# Variants of a minibinder against Calycin

The target was Calycin, from leotiomyceta.

Target sequence: MAAPENITIDDLTGRWSMIQGVNWLSRKVLNVGSITMTIKQYIDEVGLTHLTIDSKSGSGLPGSTENRLLNNETRHATHPLFGKITGRTAWVNLNDLSSTWLANGWEQGTTRAILMTTEHLDIDGVTYQAGGFEQFNGEHRYIRHIEVLKGGEILKAKLVYDYLGPL

Starting binder sequence: MEDIVKAIVIILKAILFPVRNINSPDGADASPEAIEIKRKALEKARRKLKRLARKFKRENGYLELEDFLEWLERN

Predicted complex (target, then binder):
């Protein structure tokens, strides 16, 4: 379902379901069922935004948990599946983005997004994910624009979400 | 070919296994069983993508990311 108009990127707290990703990947390659997310978003005592995202899949794949602080500080990790990575999350002004894919398509009046940046150090790749709201088929929906840079290739994807309700 | 498949696999990772837990590795991602299930799914997807990319190249004489993605969506 569309999200209520009062749900914005300032507080994504709630339950969400991915209804449309890269169609060819979900059907042809992965055969993945619906992916749902539970998001908790809050602002701490010093004014920093926190996001906790718990993801589950209907395909029998194990879920995962994300803990993000929107302070644009780069953190390093070695992930069992991704190898050496860095990650950072920040509020970004759309006018500061050089990528037209990440900057455009948002609802009228949108000035900022949540930008998630991941570097894949073992394979020299970068993933950008910009989160915000679009009028998707005339409906207010949370959307992520994904851009992957690898070896001179640029892969673009859009993830579309249903709002399932409050926690 | 290798770069194209790797780029698509990165998208698959982003969809199925959002990159983070940089601060805390708790949850299903930390379990050896959960990691192995995800690894097998990714390897299966990678092999299928390689097979499909080879098919595209045989049929078209070239391999370009945008054209391959459009072809995957249609077929």
């Amino acid at each position: 379902m569309a999200a209520p108009e009062n749900i914005t990127i300032d507080d994504l707290t709630g339950r969400w379901s991915m209804i449309q990703g890269v169609n060819w990947l979900s059907r042809k390659v992965l055969n993945v069922g619906s992916i749902t997310m539970t998001i908790k978003q809050y602002i701490d005592e010093v004014g920093l935004t926190h996001l906790t995202i718990d993801s589950k899949s209907g395909s029998g794949l194990p879920g995962s948990t994300e803990n993000r602080l929107l302070n644009n500080e780069t953190r390093h990790a070695t992930h069992p599946l991704f190898g050496k990575i860095t990650g950072r999350t920040a509020w970004v002004n759309l006018n500061d983005l050089s990528s037209t894919w990440l900057a455009n398509g948002w609802e009228q009046g949108t000035t900022r997004a949540i930008l998630m940046t991941t570097e894949h150090l073992d394979i020299d790749g970068v993933t950008y994910q910009a989160g915000g709201f679009e009028q998707f088929n005339g409906e207010h929906r949370y959307i992520r624009h994904i851009e992957v840079l690898k070896g001179g290739e640029i892969l673009k994807a859009k993830l579309v979400y249903d709002y399932l309700g409050p926690l | 070919m290798e770069d194209i498949v790797k780029a698509i696999v990165i998208i698959l990772k982003a969809i199925l296994f959002p990159v983070r837990n940089i601060n805390s590795p708790d949850g299903a991602d930390a379990s050896p069983e959960a990691i192995e299930i995800k690894r097998k799914a990714l390897e299966k997807a990678r092999r299928k993508l390689k097979r499909l990319a080879r098919k595209f190249k045989r049929e078209n004489g070239y391999l370009e990311l945008e054209d391959f993605l459009e072809w995957l969506e249609r077929n």

All structures here were computed models, and the binding outcomes drawn from them were predictions rather than measurements.

## Design 1: A41F

Binder Ala41, in helix 2, only grazed target Leu61. Through A41F, the binder's predicted affinity rose above that of the starting design. Phe41 rested against target Val32 and Leu61, probably covering a hydrophobic patch that a methyl group could hardly reach. This design became the baseline.

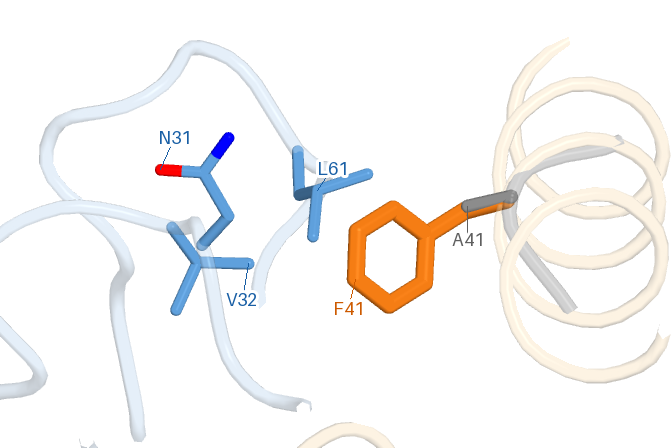
A41F with target Asn31, Val32 and Leu61, showing the old side chain in gray, the new one in orange and the target's residues in blue. Dashes in these pictures mark polar contacts in a single prediction; some don't hold up in repeat predictions, and the text doesn't count them.

## Design 2: R20K

Arg20, in the binder's loop after helix 1, lay against target Ser64 and Thr65. Predicted binding strength for the R20K variant seemed level with the baseline. Lys20 kept the Thr65 contact and formed a main-chain hydrogen bond with target Asn67. One long, positive side chain apparently served as well as another, and the baseline stood.

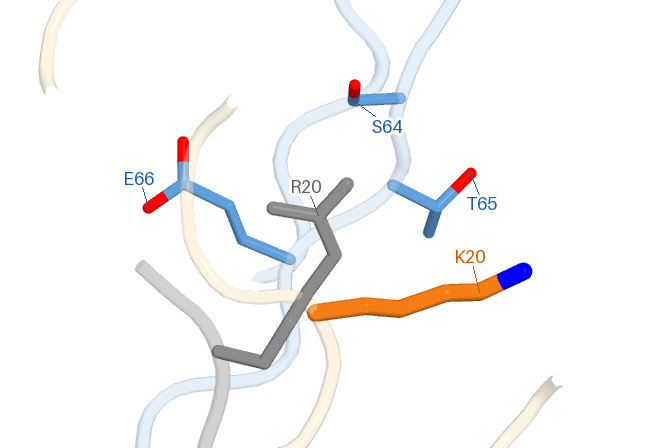
R20K beside target Ser64, Thr65 and Glu66.

## Design 3: F17R

Phe17, in the same binder loop, made light contact with target Ser64, Leu81 and Phe82. When R replaced it in F17R, binding was predicted to weaken. Arg17 brushed only Ser64, and binder Glu73 lost its hydrogen bond to target Trp24 and its salt bridge to target Arg27. A charged group likely suited these largely nonpolar surroundings poorly, so Phe17 stayed.

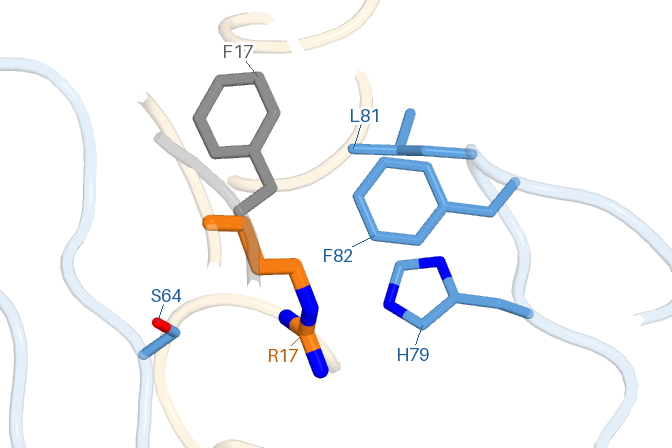
F17R with target Ser64, His79, Leu81 and Phe82.

## Design 4: N23D

The binder's loop residue Asn23 sat against target Arg75. The N23D variant was no different from the baseline in modelled binding. Asp23 formed a salt bridge with Arg75, but the cost of stripping water from the charges may have offset their attraction. The substitution was not kept.

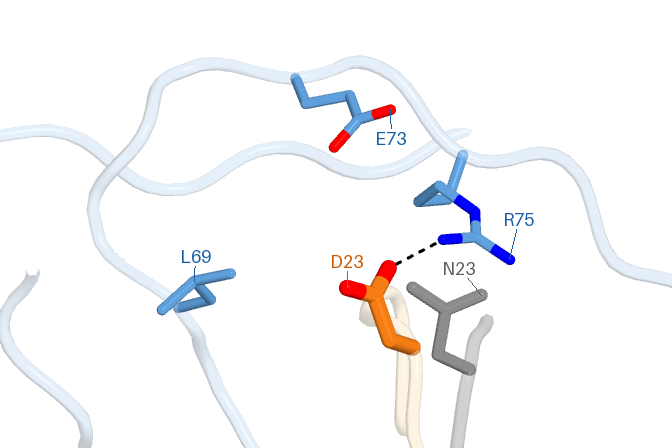
N23D near target Leu69, Glu73 and Arg75.

## Design 5: F17Q

Binder Phe17 still lay at the fringe of target Ser64, Leu81 and Phe82. With F17Q installed, the design was predicted to be an inferior binder. Gln17 skimmed target Ser64 and Glu66 and left both hydrophobic residues. Since neutral glutamine fell short as arginine had, loss of the ring seemed a likelier cause than charge alone. The baseline was unchanged.

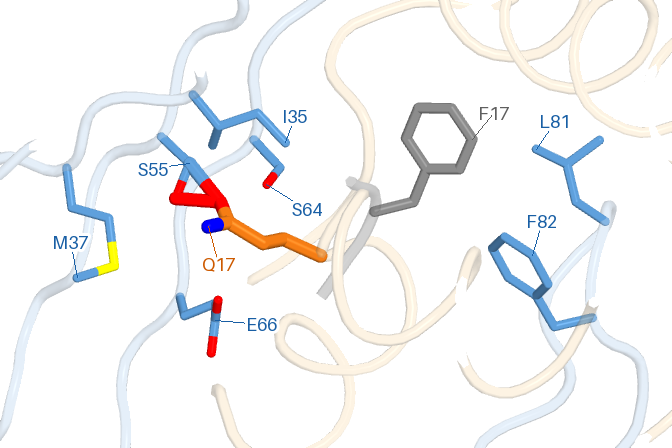
F17Q among target residues including Ser64, Glu66, Leu81 and Phe82.

## Design 6: A7K

Binder Ala7, in helix 1, was tucked against target Leu155. The binder was modified through A7K, and its computed affinity fell. Lys7 made a salt bridge with target Glu153, but the one between binder Asp3 and target Lys150 disappeared, as did binder Ile4's contact with Glu153. The long side chain probably disturbed a close fit, and Ala7 was retained.

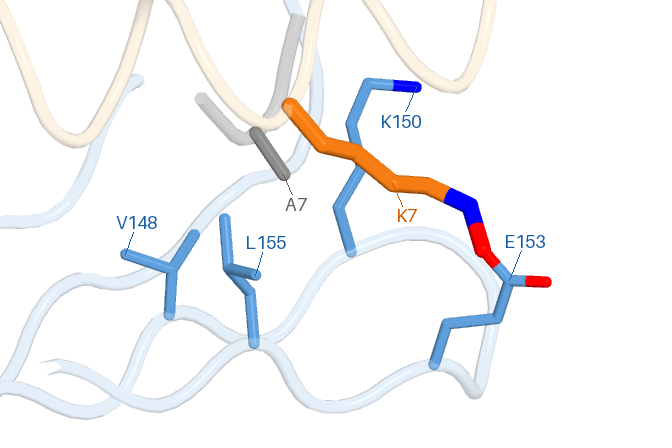
A7K with target Val148, Lys150, Glu153 and Leu155.

## Design 7: R20Y

In the baseline, the binder's loop residue Arg20 touched target Ser64 and Thr65. Modelled binding strength for the R20Y variant seemed higher than for the baseline. Tyr20 settled instead on target Arg68 and Gly87. Glycine leaves a strand's surface open, which may have given the flat ring a place to lie. R20Y joined A41F in the baseline.

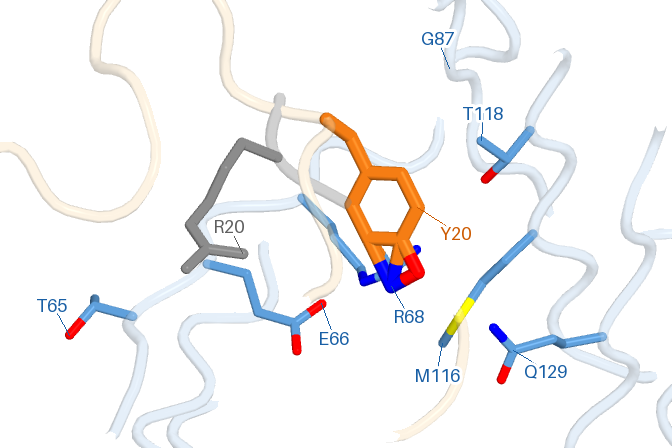
R20Y among target residues including Thr65, Glu66, Arg68 and Gly87.

## Design 8: Y20F

Binder Tyr20 lay over target Arg68 and Gly87. When Y20F removed its hydroxyl, binding was predicted to stay about the same. Phe20 contacted target Arg75, Ile85 and Gly87, with a main-chain hydrogen bond to target Asn67. The tie suggested that the aromatic ring mattered more than the hydroxyl. Tyr20 was carried forward.

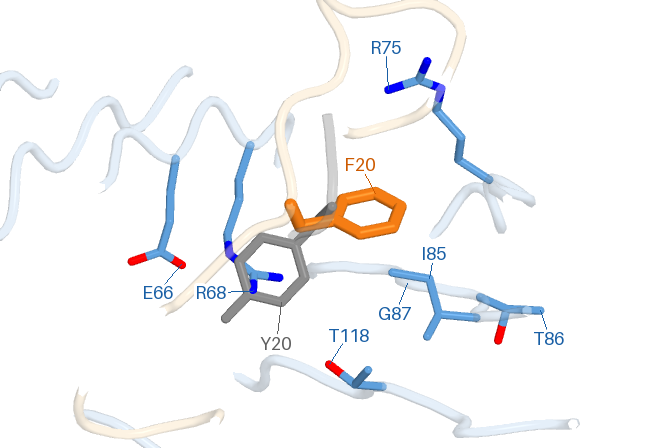
Y20F with nearby target residues including Arg68, Arg75, Ile85 and Gly87.

## Design 9: F41V

From helix 2, binder Phe41 now covered target Leu30, Val32 and Leu61. The F41V variant was predicted to be a far weaker binder than the baseline. Val41 kept only a glancing contact with Leu61. Valine is hydrophobic, but it was probably too short to span the patch, and the substitution was dropped.

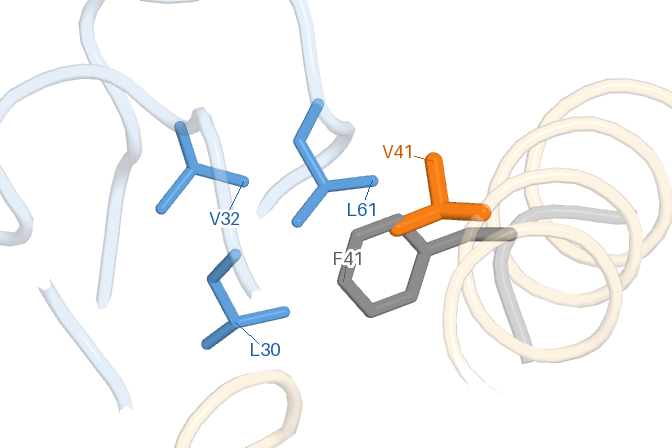
F41V beside target Leu30, Val32 and Leu61.

## Design 10: N21G

Asn21, in the binder's loop, had only marginal contact with target Asn67 and Arg75. With N21G installed, the design proved an equivalent binder in the prediction. Gly21 just reached target Ala77. The asparagine side chain seemed to contribute little in this baseline, which stayed as it was.

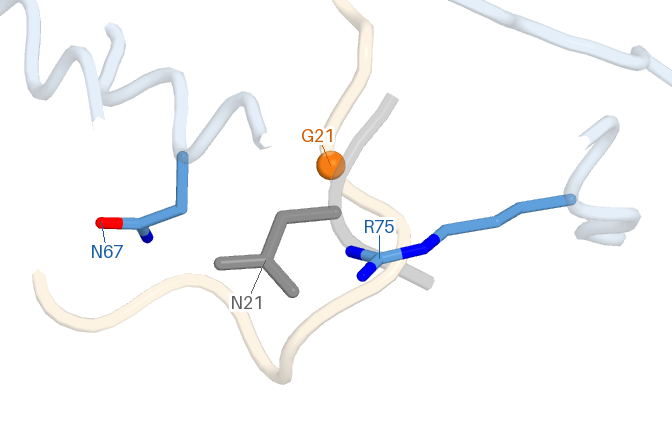
N21G near target Asn67 and Arg75.

## Design 11: F41Q

Binder Phe41 spanned the nonpolar side chains of target Leu30, Val32 and Leu61. Through F41Q, predicted affinity fell sharply. Gln41 hydrogen-bonded to the backbone of Leu30, the binder shifted on the target, and binder Tyr20 lost touch with target Arg68. A polar bond apparently could not replace the ring's broad hydrophobic contact. Phe41 remained.

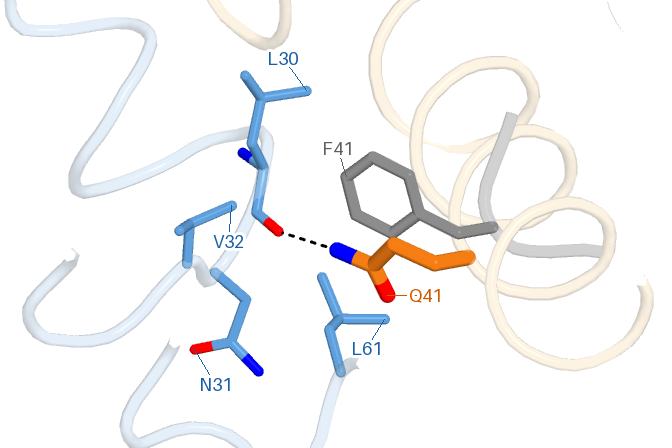
F41Q with target Leu30, Asn31, Val32 and Leu61.

## Design 12: A14M

Binder Ala14, in helix 1, lightly touched target Thr127 and Gln129. Computed binding strength for the A14M variant seemed lower than for the baseline. Met14 reached target Phe82, while binder Ile10 and Leu42 lost their contacts with target Lys150 and Leu81, respectively. The extra bulk may have unsettled the surrounding fit. Ala14 was kept.

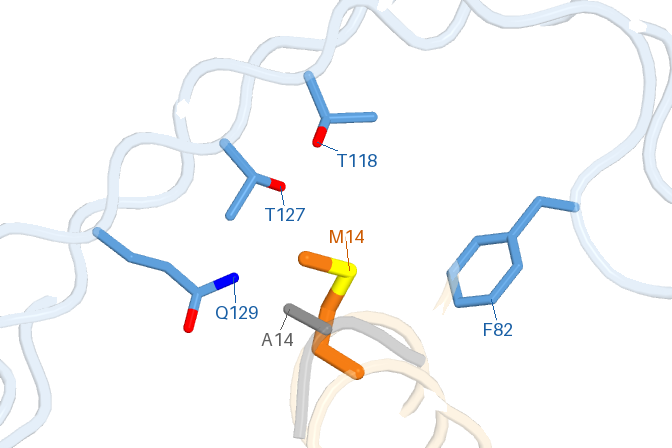
A14M beside target Phe82, Thr118, Thr127 and Gln129.

## Design 13: I37E

Binder Ile37, in helix 2, leaned on target Pro62. When I37E was introduced, expected binding stayed about the same. Glu37 contacted target Leu61 and Pro62, plausibly through its methylene groups while its charge stayed in water. The substitution was not carried forward.

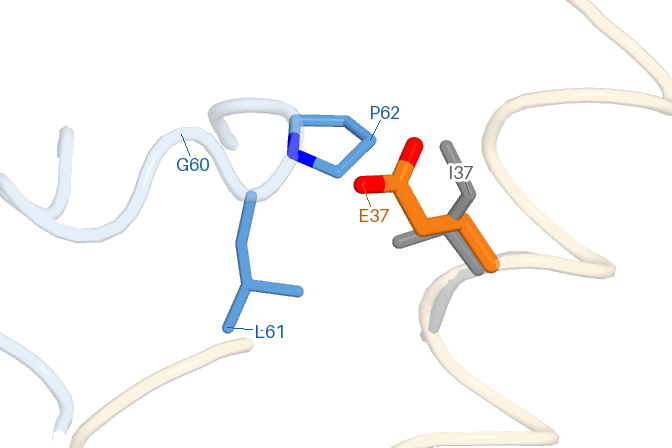
I37E alongside target Gly60, Leu61 and Pro62.

## Design 14: F17G

In this baseline, the binder's loop residue Phe17 nestled against target Leu61 and Phe82. The F17G variant was a much weaker binder in the prediction. Gly17 scarcely reached Phe82, the binder changed position, and its Asp3, Ile4 and Lys6 lost contacts with target Lys150 or Glu153. Removing the ring probably cost an anchor, and glycine may also have loosened the loop. The baseline kept Phe17.

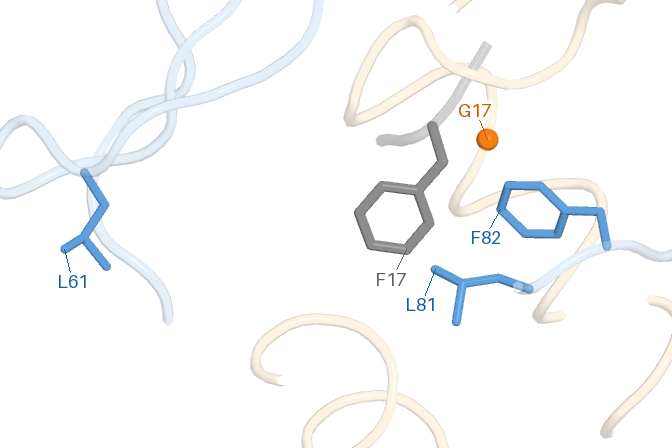
F17G with target Leu61, Leu81 and Phe82.

## Design 15: A34Y

Binder Ala34, in helix 2, sat against target Pro62. With A34Y installed, the design was computed to be a markedly inferior binder. Tyr34 still touched Pro62, and binder Asp29 gained a contact with target Ser64, so the contacts did not explain the drop. Crowding by the large ring was one possibility. Ala34 stayed.

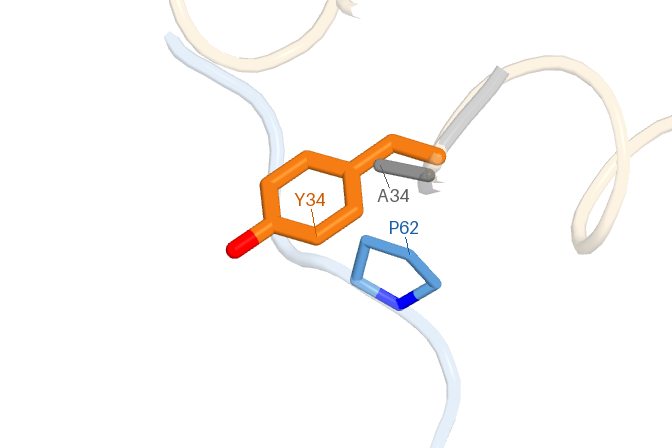
A34Y next to target Pro62.

## Design 16: I11L

Binder Ile11, in helix 1, pressed on the target's strand residues Ile146, Val148 and Leu155. The binder was modified through I11L, and its predicted affinity rose. Leu11 kept Ile146 and Leu155 but exchanged Val148 for target Ala157, while binder Ile8 gained contact with Leu155. Leucine branches farther from the backbone and favors helices, either of which may have improved the fit. I11L was kept.

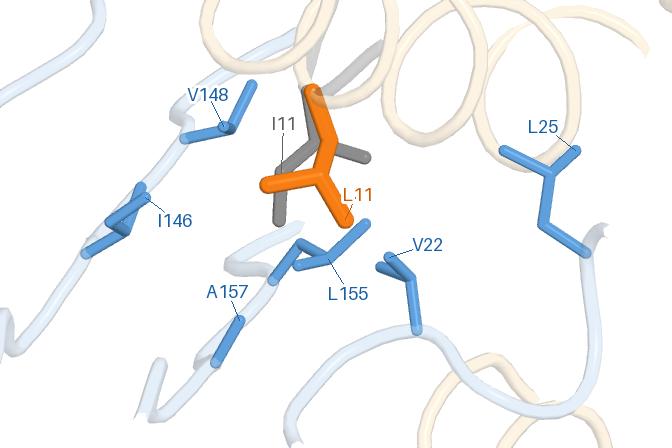
I11L among target residues including Ile146, Val148, Leu155 and Ala157.

## The top-ranked design

The best design in the series combined A41F, R20Y and I11L. It was predicted to bind far better than the starting design, and its interface was modelled with confidence.

Final binder sequence: MEDIVKAIVILLKAILFPVYNINSPDGADASPEAIEIKRKFLEKARRKLKRLARKFKRENGYLELEDFLEWLERN

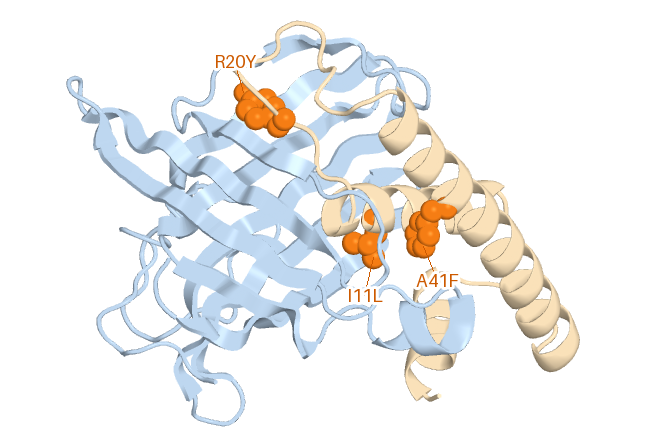
The whole final complex, with the target in pale blue, the binder in pale orange and the substituted binder side chains Leu11, Tyr20 and Phe41 as orange spheres.

## What the target wanted from a binder

The predictions favored well-fitted hydrophobic contact from the binder's first two helices and the loop between them. Binder position 41 did best with a large nonpolar ring over target Leu30, Val32 and Leu61. Position 11 preferred leucine to isoleucine against target Ile146, Leu155 and Ala157. In the loop, position 17 favored phenylalanine near target Leu61, and position 20 favored either tyrosine or phenylalanine over target Gly87.

The predictions argued against small or polar side chains at binder positions 17 and 41. They also favored keeping alanine at positions 7, 14 and 34, where the one larger residue tried at each weakened modelled binding, most severely at 34. Positions 21, 23 and 37 tolerated the substitutions tested. A new salt bridge or hydrogen bond was not enough to raise predicted affinity, and trading hydrophobic contact for one was best avoided.